Designing a Minibinder Against SsrA-Binding Protein

The target is SsrA-binding protein, which works with tmRNA to rescue stalled bacterial ribosomes.

Target sequence: MAKPSKKENLEPGMTLIATNRRASFDYELGERFEAGLVLLGSEVKSLRSRAVGISEAWASIVQGEAYIEGMRISILDHAAYGHTQERRSRKLLLHRKEILALEKAIDRGGMTVVATRLYFRNGKAKIELAIARGKRKTDKREAIKDRDAAREAQILMREKNR

Starting binder, 89 residues: EEEEAIEELLAILRRFLRDRALRSLERFLAFFLRKHPDISRAELKFIWNEVAYRFRKEMKKAGRLDRRYYRALIEFRHALFDIFRRARR

Here is the predicted structure of the unmutated complex.
């Protein structure tokens, strides 16, 4: 299968920075939310250079405020003492109703909130969040079955051609 | 199985909240992952989500859903997946 082409259907005013391609493999993804980010000027520069990682990023709600954790923004310039700051907690900008919805989802068993996309929209940094259910052991076995089924299909195709 | 792994990891997390000893945490987590050599990243994320949920529920009932809890949770998760990545080699 050919790798998907570069995204040609960008929304107006949107510039994609990063995508969490592993999210659908690790989780069952549900409702999505767009959040703003409170960033330092140096971090905005890093985003423009795509020096970021969101594959381990997740959202938390603490005392009515939303934060993104595990998001890495590399410091490109002379901020040597800021290397440990690359994974600092960053405040998310969401409407109150959205924060309540996310908190409710987190309070349900097995639910988390993961980052799926990072982009600029109209010059402002935005992050797409998804309510996500971790896959059970059964779901892991299904993923293994899919790989085994693909190999089995290849074997059957060879036997058919014999 | 999953339940055993969940309870083991939850016990380590409770200990970490109590003593905040990062080096001890790393040793316990390394040992946990050695006990579960077949664990996948997806399975570990599932187990972690269940651990985090149970831990949050405990802390909420105790009125301890505070910054100490929050910082312990973040540090714990970071250490768990950092060690998992290294252990897979």
């Amino acid at each position: 299968m050919a790798k998907p082409s570069k995204k040609e259907n960008l929304e107006p005013g949107m510039t994609l920075i990063a995508t969490n391609r592993r999210a659908s493999f690790d989780y069952e993804l549900g409702e999505r939310f767009e959040a703003g980010l409170v960033l330092l000027g140096s971090e905005v520069k890093s985003l423009r250079s795509r020096a970021v990682g969101i594959s381990e990023a997740w959202a938390s709600i603490v005392q009515g405020e939303a934060y993104i954790e595990g998001m890495r923004i590399s410091i490109l310039d002379h901020a040597a003492y800021g290397h440990t700051q690359e994974r600092r907690s960053r405040k998310l900008l969401l409407h109150r109703k959205e924060i309540l919805a996310l908190e409710k989802a987190i309070d349900r068993g097995g639910m988390t909130v993961v980052a799926t996309r990072l982009y600029f929209r109209n010059g402002k940094a935005k992050i797409e969040l998804a309510i996500a259910r971790g896959k059970r052991k059964t779901d892991k076995r299904e993923a293994i079955k899919d790989r085994d089924a693909a190999r089995e299909a290849q074997i059957l195709m060879r036997e058919k051609n014999r | 199985e999953e339940e055993e792994a969940i309870e083991e990891l939850l016990a380590i997390l409770r200990r970490f909240l109590r003593d905040r000893a990062l080096r001890s945490l790393e040793r316990f987590l390394a040992f946990f992952l050695r006990k579960h050599p077949d664990i996948s990243r997806a399975e570990l994320k599932f187990i972690w989500n269940e651990v985090a949920y149970r831990f949050r529920k405990e802390m909420k009932k105790a009125g301890r859903l505070d910054r100490r809890y929050y910082r312990a949770l973040i540090e714990f998760r970071h250490a768990l997946f950092d060690i998992f990545r290294r252990a897979r080699r």

The target's site spans strands bearing Y27, W58 and V62, acidic residues including D26, E56 and D107, a loop at G109 and G110, and a basic stretch from K135 to K137. The binder meets it mainly through helices 3 and 4. All structures and binding effects here are computed rather than measured. Each candidate mutates the current lead, initially the starting binder.

Candidate 1. Changing D to Q at position 38 and K to E at position 60 is likely a major setback. No reliable complex is predicted. Binder D38, in a loop, has no steady contact, but K60 on helix 3 forms a salt bridge with target D107. Glutamate would plausibly turn that attraction into repulsion, though neither mutation is tested alone.

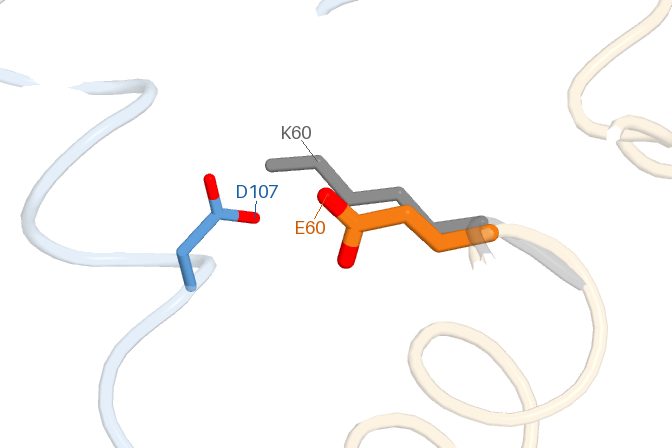
K to E at position 60, overlaid on the earlier pose beside target D107, with the old side chain gray, the new one orange and the target blue. In every panel, a dashed line is a polar contact in that particular model; the text follows the consensus of the predictions, so the two can differ.

Candidate 2. Swapping Y to F at position 70 is predicted to leave a much weaker binder. On helix 4, tyrosine rests against target V62 and hydrogen-bonds to target S60 and E69. Phenylalanine lacks the hydroxyl and yields no dependable pose, suggesting that these bonds help anchor the starting arrangement.

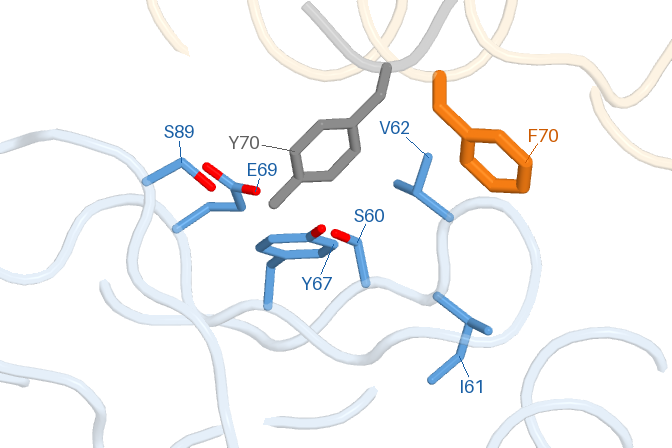
Y to F at position 70, near target S60, V62 and E69.

Candidate 3. Benchmarked against the current lead, the candidate with S to E at position 40, F to E at position 46 and E to L at position 50 ranks lower for predicted binding. Its placement is uncertain. In the lead, binder S40 has no steady contact and E50 grazes target G110, while F46 lies along target G134, K135 and R136. Losing that aromatic packing may contribute.

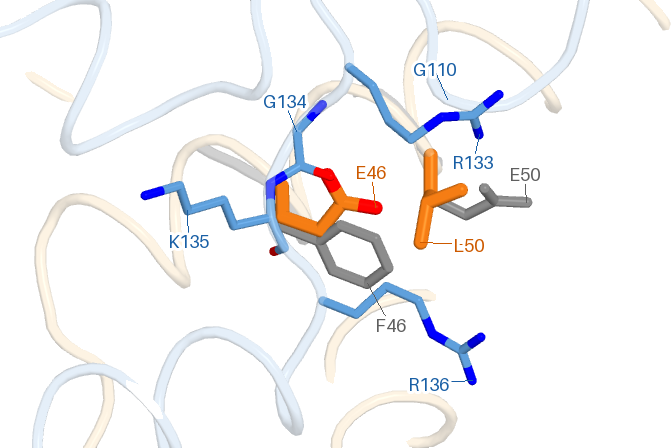
F to E at position 46 and E to L at position 50, overlaid on the earlier pose near target G110 and R133 to R136.

Candidate 4. With S to D at position 40 and K to L at position 45, computed binding comes out much stronger. Loop position 40 still has no steady contact. On helix 3, leucine gives up lysine's salt bridge to target D26 and sits against both D26 and Y27, perhaps a better nonpolar fit. Elsewhere, binder H78 meets target W58 and binder D82 pairs with target R87, while binder Y70 loses its bond to target E69. Both mutations carry forward, their contributions unresolved.

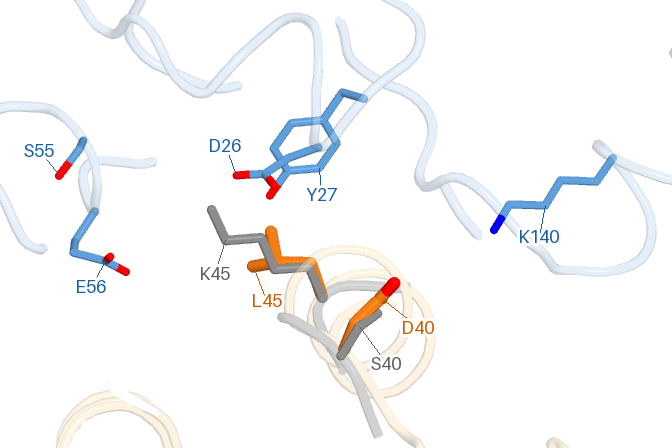
K to L at position 45 and S to D at position 40, with target D26, Y27 and K140.

Candidate 5. If you change F to Y at position 46, predicted binding stays about level. Phenylalanine contacts target G134 and R136, whereas tyrosine only brushes G134. The hydroxyl seems tolerated without benefit, and the lead keeps F46.

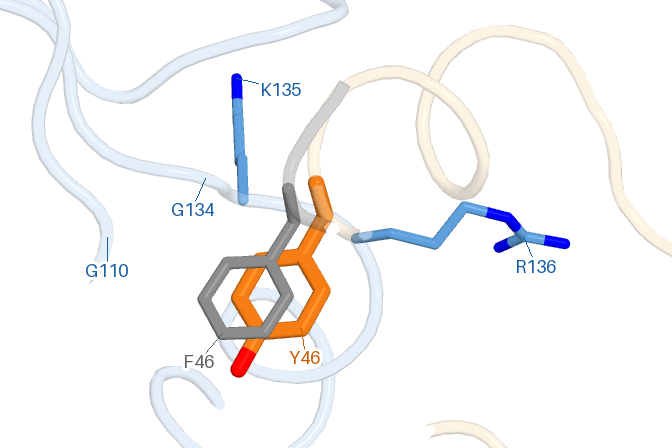
F to Y at position 46, near target G134 and R136.

Candidate 6. Changing R to K at position 41 and Y to E at position 70 is likely a large step backward. On helix 3, arginine forms salt bridges with target D26 and E56, which lysine scarcely reaches. Glutamate at position 70 loses the packing against target V62, a poor partner for a charge. Either loss could matter.

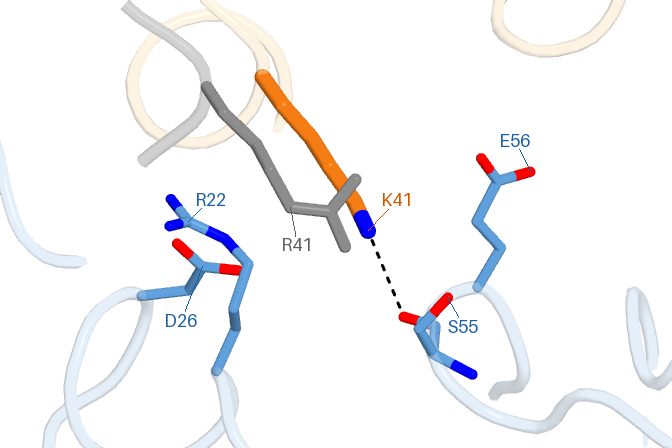
R to K at position 41, near target R22, D26, S55 and E56.

Candidate 7. Swapping I to N at position 74 and R to D at position 89 is expected to give a weaker binder. On helix 4, asparagine keeps isoleucine's contact with target E69 and adds a hydrogen bond to the backbone of target G70. Position 89 has no steady contact either way. Losses elsewhere, including binder R41's bridge to target E56, may outweigh the new bond.

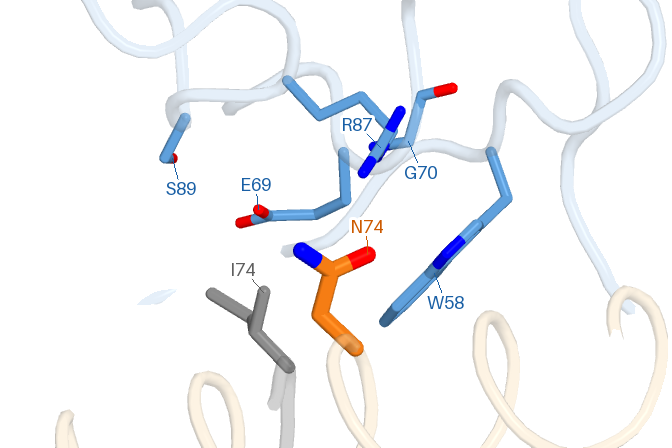
I to N at position 74, near target W58, E69 and G70.

Candidate 8. Against the current lead, the candidate with A to E at position 42 and Y to R at position 53 ranks far lower for predicted binding. No convincing pose emerges. Both positions lie on helix 3. Alanine touches target D26, which could crowd or repel glutamate, and arginine may not reproduce tyrosine's packing along target D107, R108 and G109.

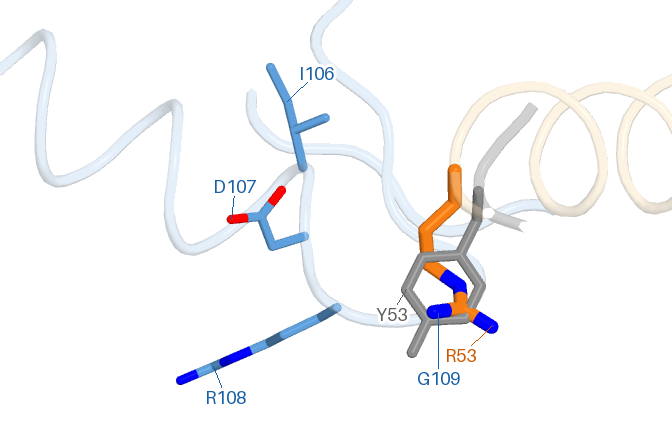
Y to R at position 53, near target I106 to G109.

Candidate 9. With E to K at position 2, R to K at position 77 and F to I at position 81, modelled binding comes out far weaker. The binder cannot be placed reliably. The charge reversal on helix 1 presumably breaks a salt bridge to target R136. On helix 4, arginine's packing against target W58 is also at stake, whereas phenylalanine only skims target E56.

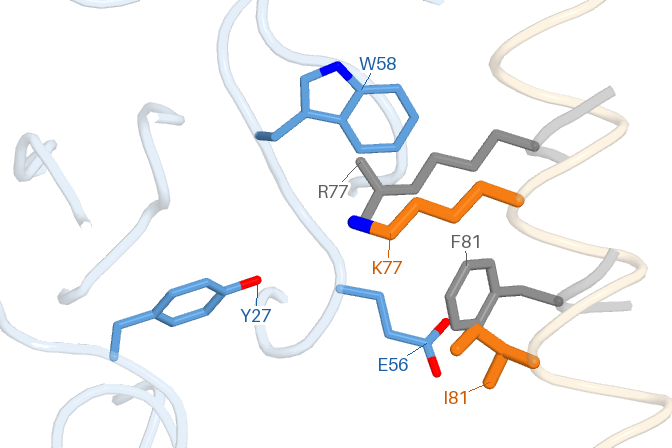
R to K at position 77 and F to I at position 81, near target Y27, E56 and W58.

Candidate 10. If you change L to R at position 45, F to V at position 46 and H to Q at position 78, predicted binding drops sharply. The new arginine bridges target D26 and E56, but approaches positive target R22, and binder R41 loses its own bridge to D26. The two binder arginines may compete. Valine also loses contact with target R136, and glutamine with target W58.

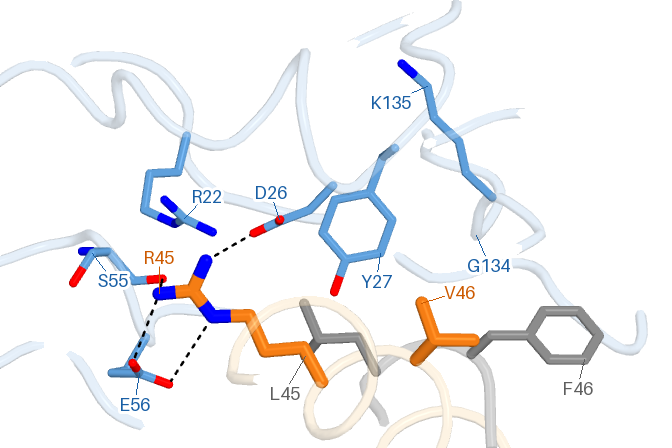
L to R at position 45 and F to V at position 46, near target R22, D26, E56 and G134.

Candidate 11. Changing A to Q at position 52 is likely a setback. Alanine, on helix 3, has no steady contact, and glutamine just reaches target W58 and T112. Binder H78 loses contact with target W58 and R87, and binder D82 loses its salt bridge, so the added bulk may disturb the seating of helix 4.

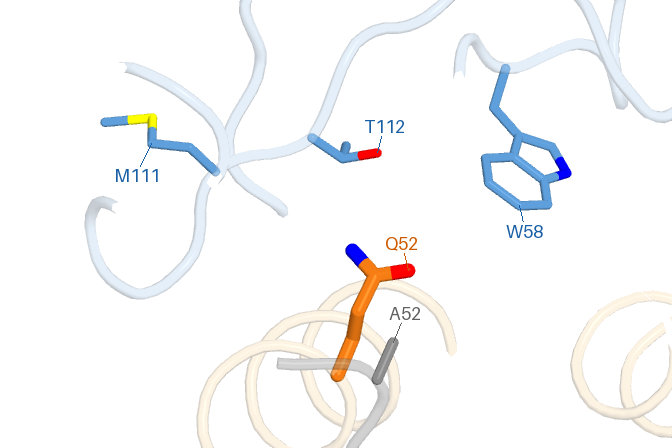
A to Q at position 52, near target W58, M111 and T112.

Candidate 12. Swapping N to Q at position 49 and R to Q at position 56 is predicted to leave a far weaker binder. Its pose is unresolved. On the lead's helix 3, asparagine sits against target T112 and arginine pairs with target D107. Extra length at the first position or lost charge at the second could be responsible.

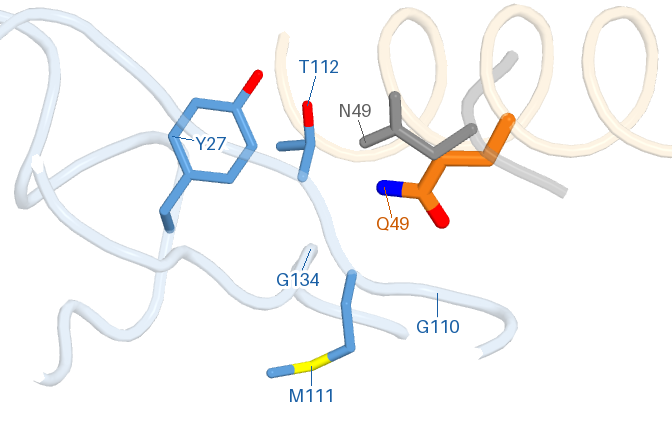
N to Q at position 49, overlaid on the earlier pose near target G110, M111 and T112.

Candidate 13. Compared with the current lead, the candidate with N to A at position 49, Y to A at position 53 and Y to L at position 70 ranks higher for predicted binding. The pose shifts. Position 49 moves from target T112 to G110 and M111, position 53 surrenders most of its packing, and leucine retains contact with target V62. Binder E50 gains a hydrogen bond to the backbone of target G110, suggesting that smaller side chains let helix 3 settle against this loop. All three mutations carry forward.

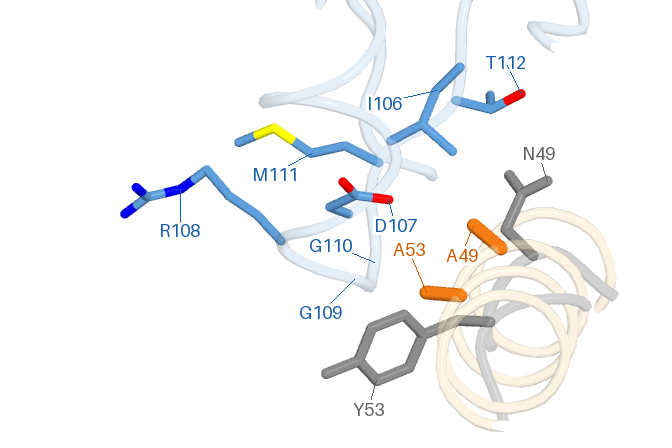
N to A at position 49 and Y to A at position 53, along target I106 to T112.

Candidate 14. With A to G at position 42, computed binding comes out stronger. Alanine presses against target D26 and K135, while glycine touches them only lightly, and neighbouring binder E43 now meets target R136. Removing the methyl group may allow a closer approach, despite glycine's usual cost to a helix. This becomes the current lead.

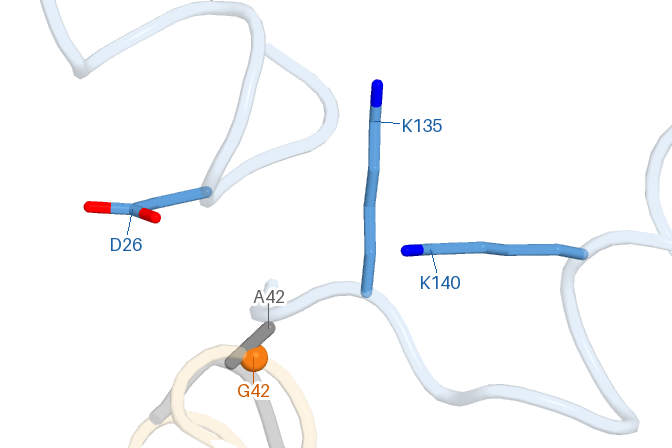
A to G at position 42, near target D26 and K135.

Candidate 15. If you change L to Y at position 70, predicted binding goes down. Tyrosine keeps the contact with target V62 and restores hydrogen bonds to target S60 and E69, so the contacts do not explain the decline. What suited the starting pose may no longer suit the shifted one.

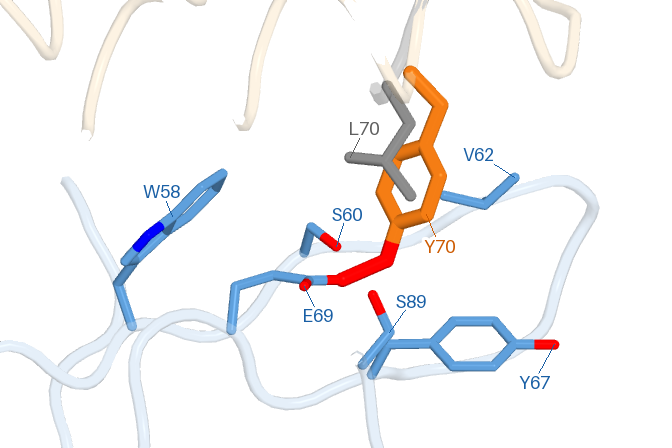
L to Y at position 70, near target S60, V62 and E69.

Candidate 16. Changing F to Y at position 46, L to Y at position 70 and R to H at position 77 is likely a step backward. Position 46 keeps its partners, binder Y70 hydrogen-bonds to the backbone of target I61, and histidine bonds to target W58. Binder L73, however, loses contact with that tryptophan. The result agrees with candidate 15, but any of the three mutations could contribute.

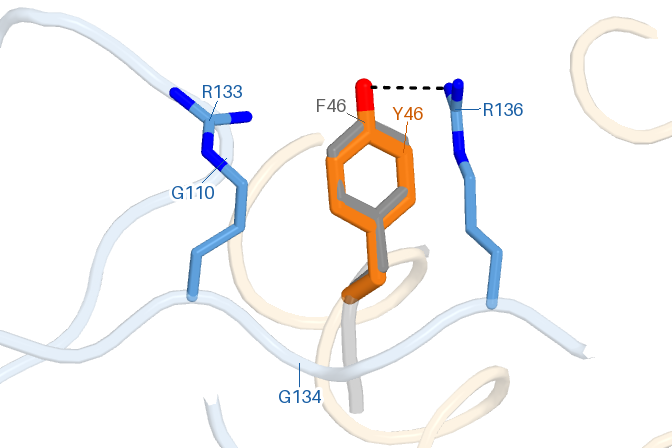
F to Y at position 46, near target G110, R133, G134 and R136.

Candidate 17. Swapping E to Q at position 43, D to Y at position 66 and R to W at position 77 is expected to give a much weaker binder. On helix 3, glutamine loses glutamate's salt bridge to target K137 and its backbone hydrogen bond with target K135. Loop position 66 remains peripheral, and tryptophan keeps contact with target W58 while adding target E56. A looser hold on the basic stretch is one plausible cause.

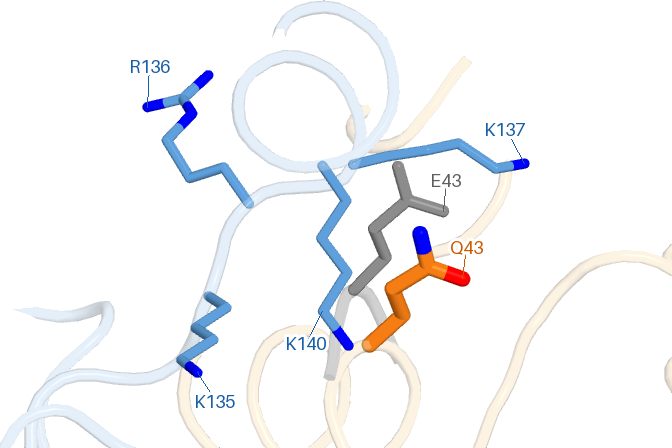
E to Q at position 43, near target K135, R136 and K137.

Candidate 14 is the best overall, with a confidently modelled interface and predicted binding far stronger than at the start. Its new residues are D40, G42, L45, A49, A53 and L70.

Final sequence: EEEEAIEELLAILRRFLRDRALRSLERFLAFFLRKHPDIDRGELLFIWAEVAARFRKEMKKAGRLDRRYLRALIEFRHALFDIFRRARR

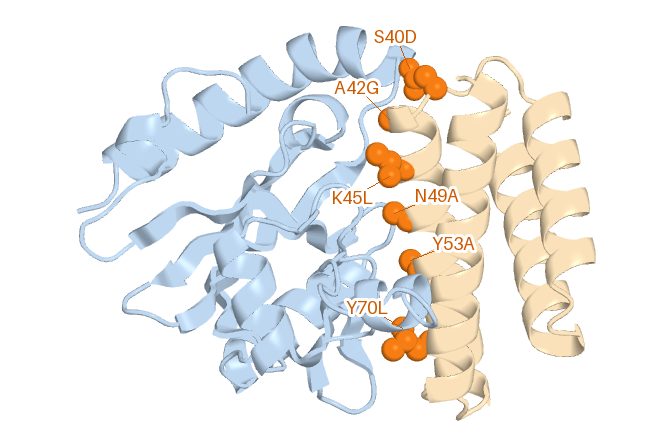
The final complex, with the target pale blue, the binder pale orange and side chains that differ from the start as orange spheres.

The predictions favor a helix 3 that combines close packing with complementary charge. Binder L45 covers target D26 and Y27, and an aromatic residue at position 46 lies over target G134. Glycine is preferred at position 42, and alanines at 49 and 53 are favored as part of a combined change. Binder R41 pairs with target D26 and E56, binder R56 and K60 with target D107, and binder E43 with target K137. From helix 1, E2 adds a bridge to target R136.

On helix 4, the final pose favors leucine at position 70 against target V62, with binder L73, I74 and R77 around target W58. The predictions argue against added bulk at positions 42, 49 and 52, arginine at 45, and removing or reversing the paired charges, although most of that evidence comes from combined mutations. Extra hydrogen bonds alone do not ensure better predicted binding.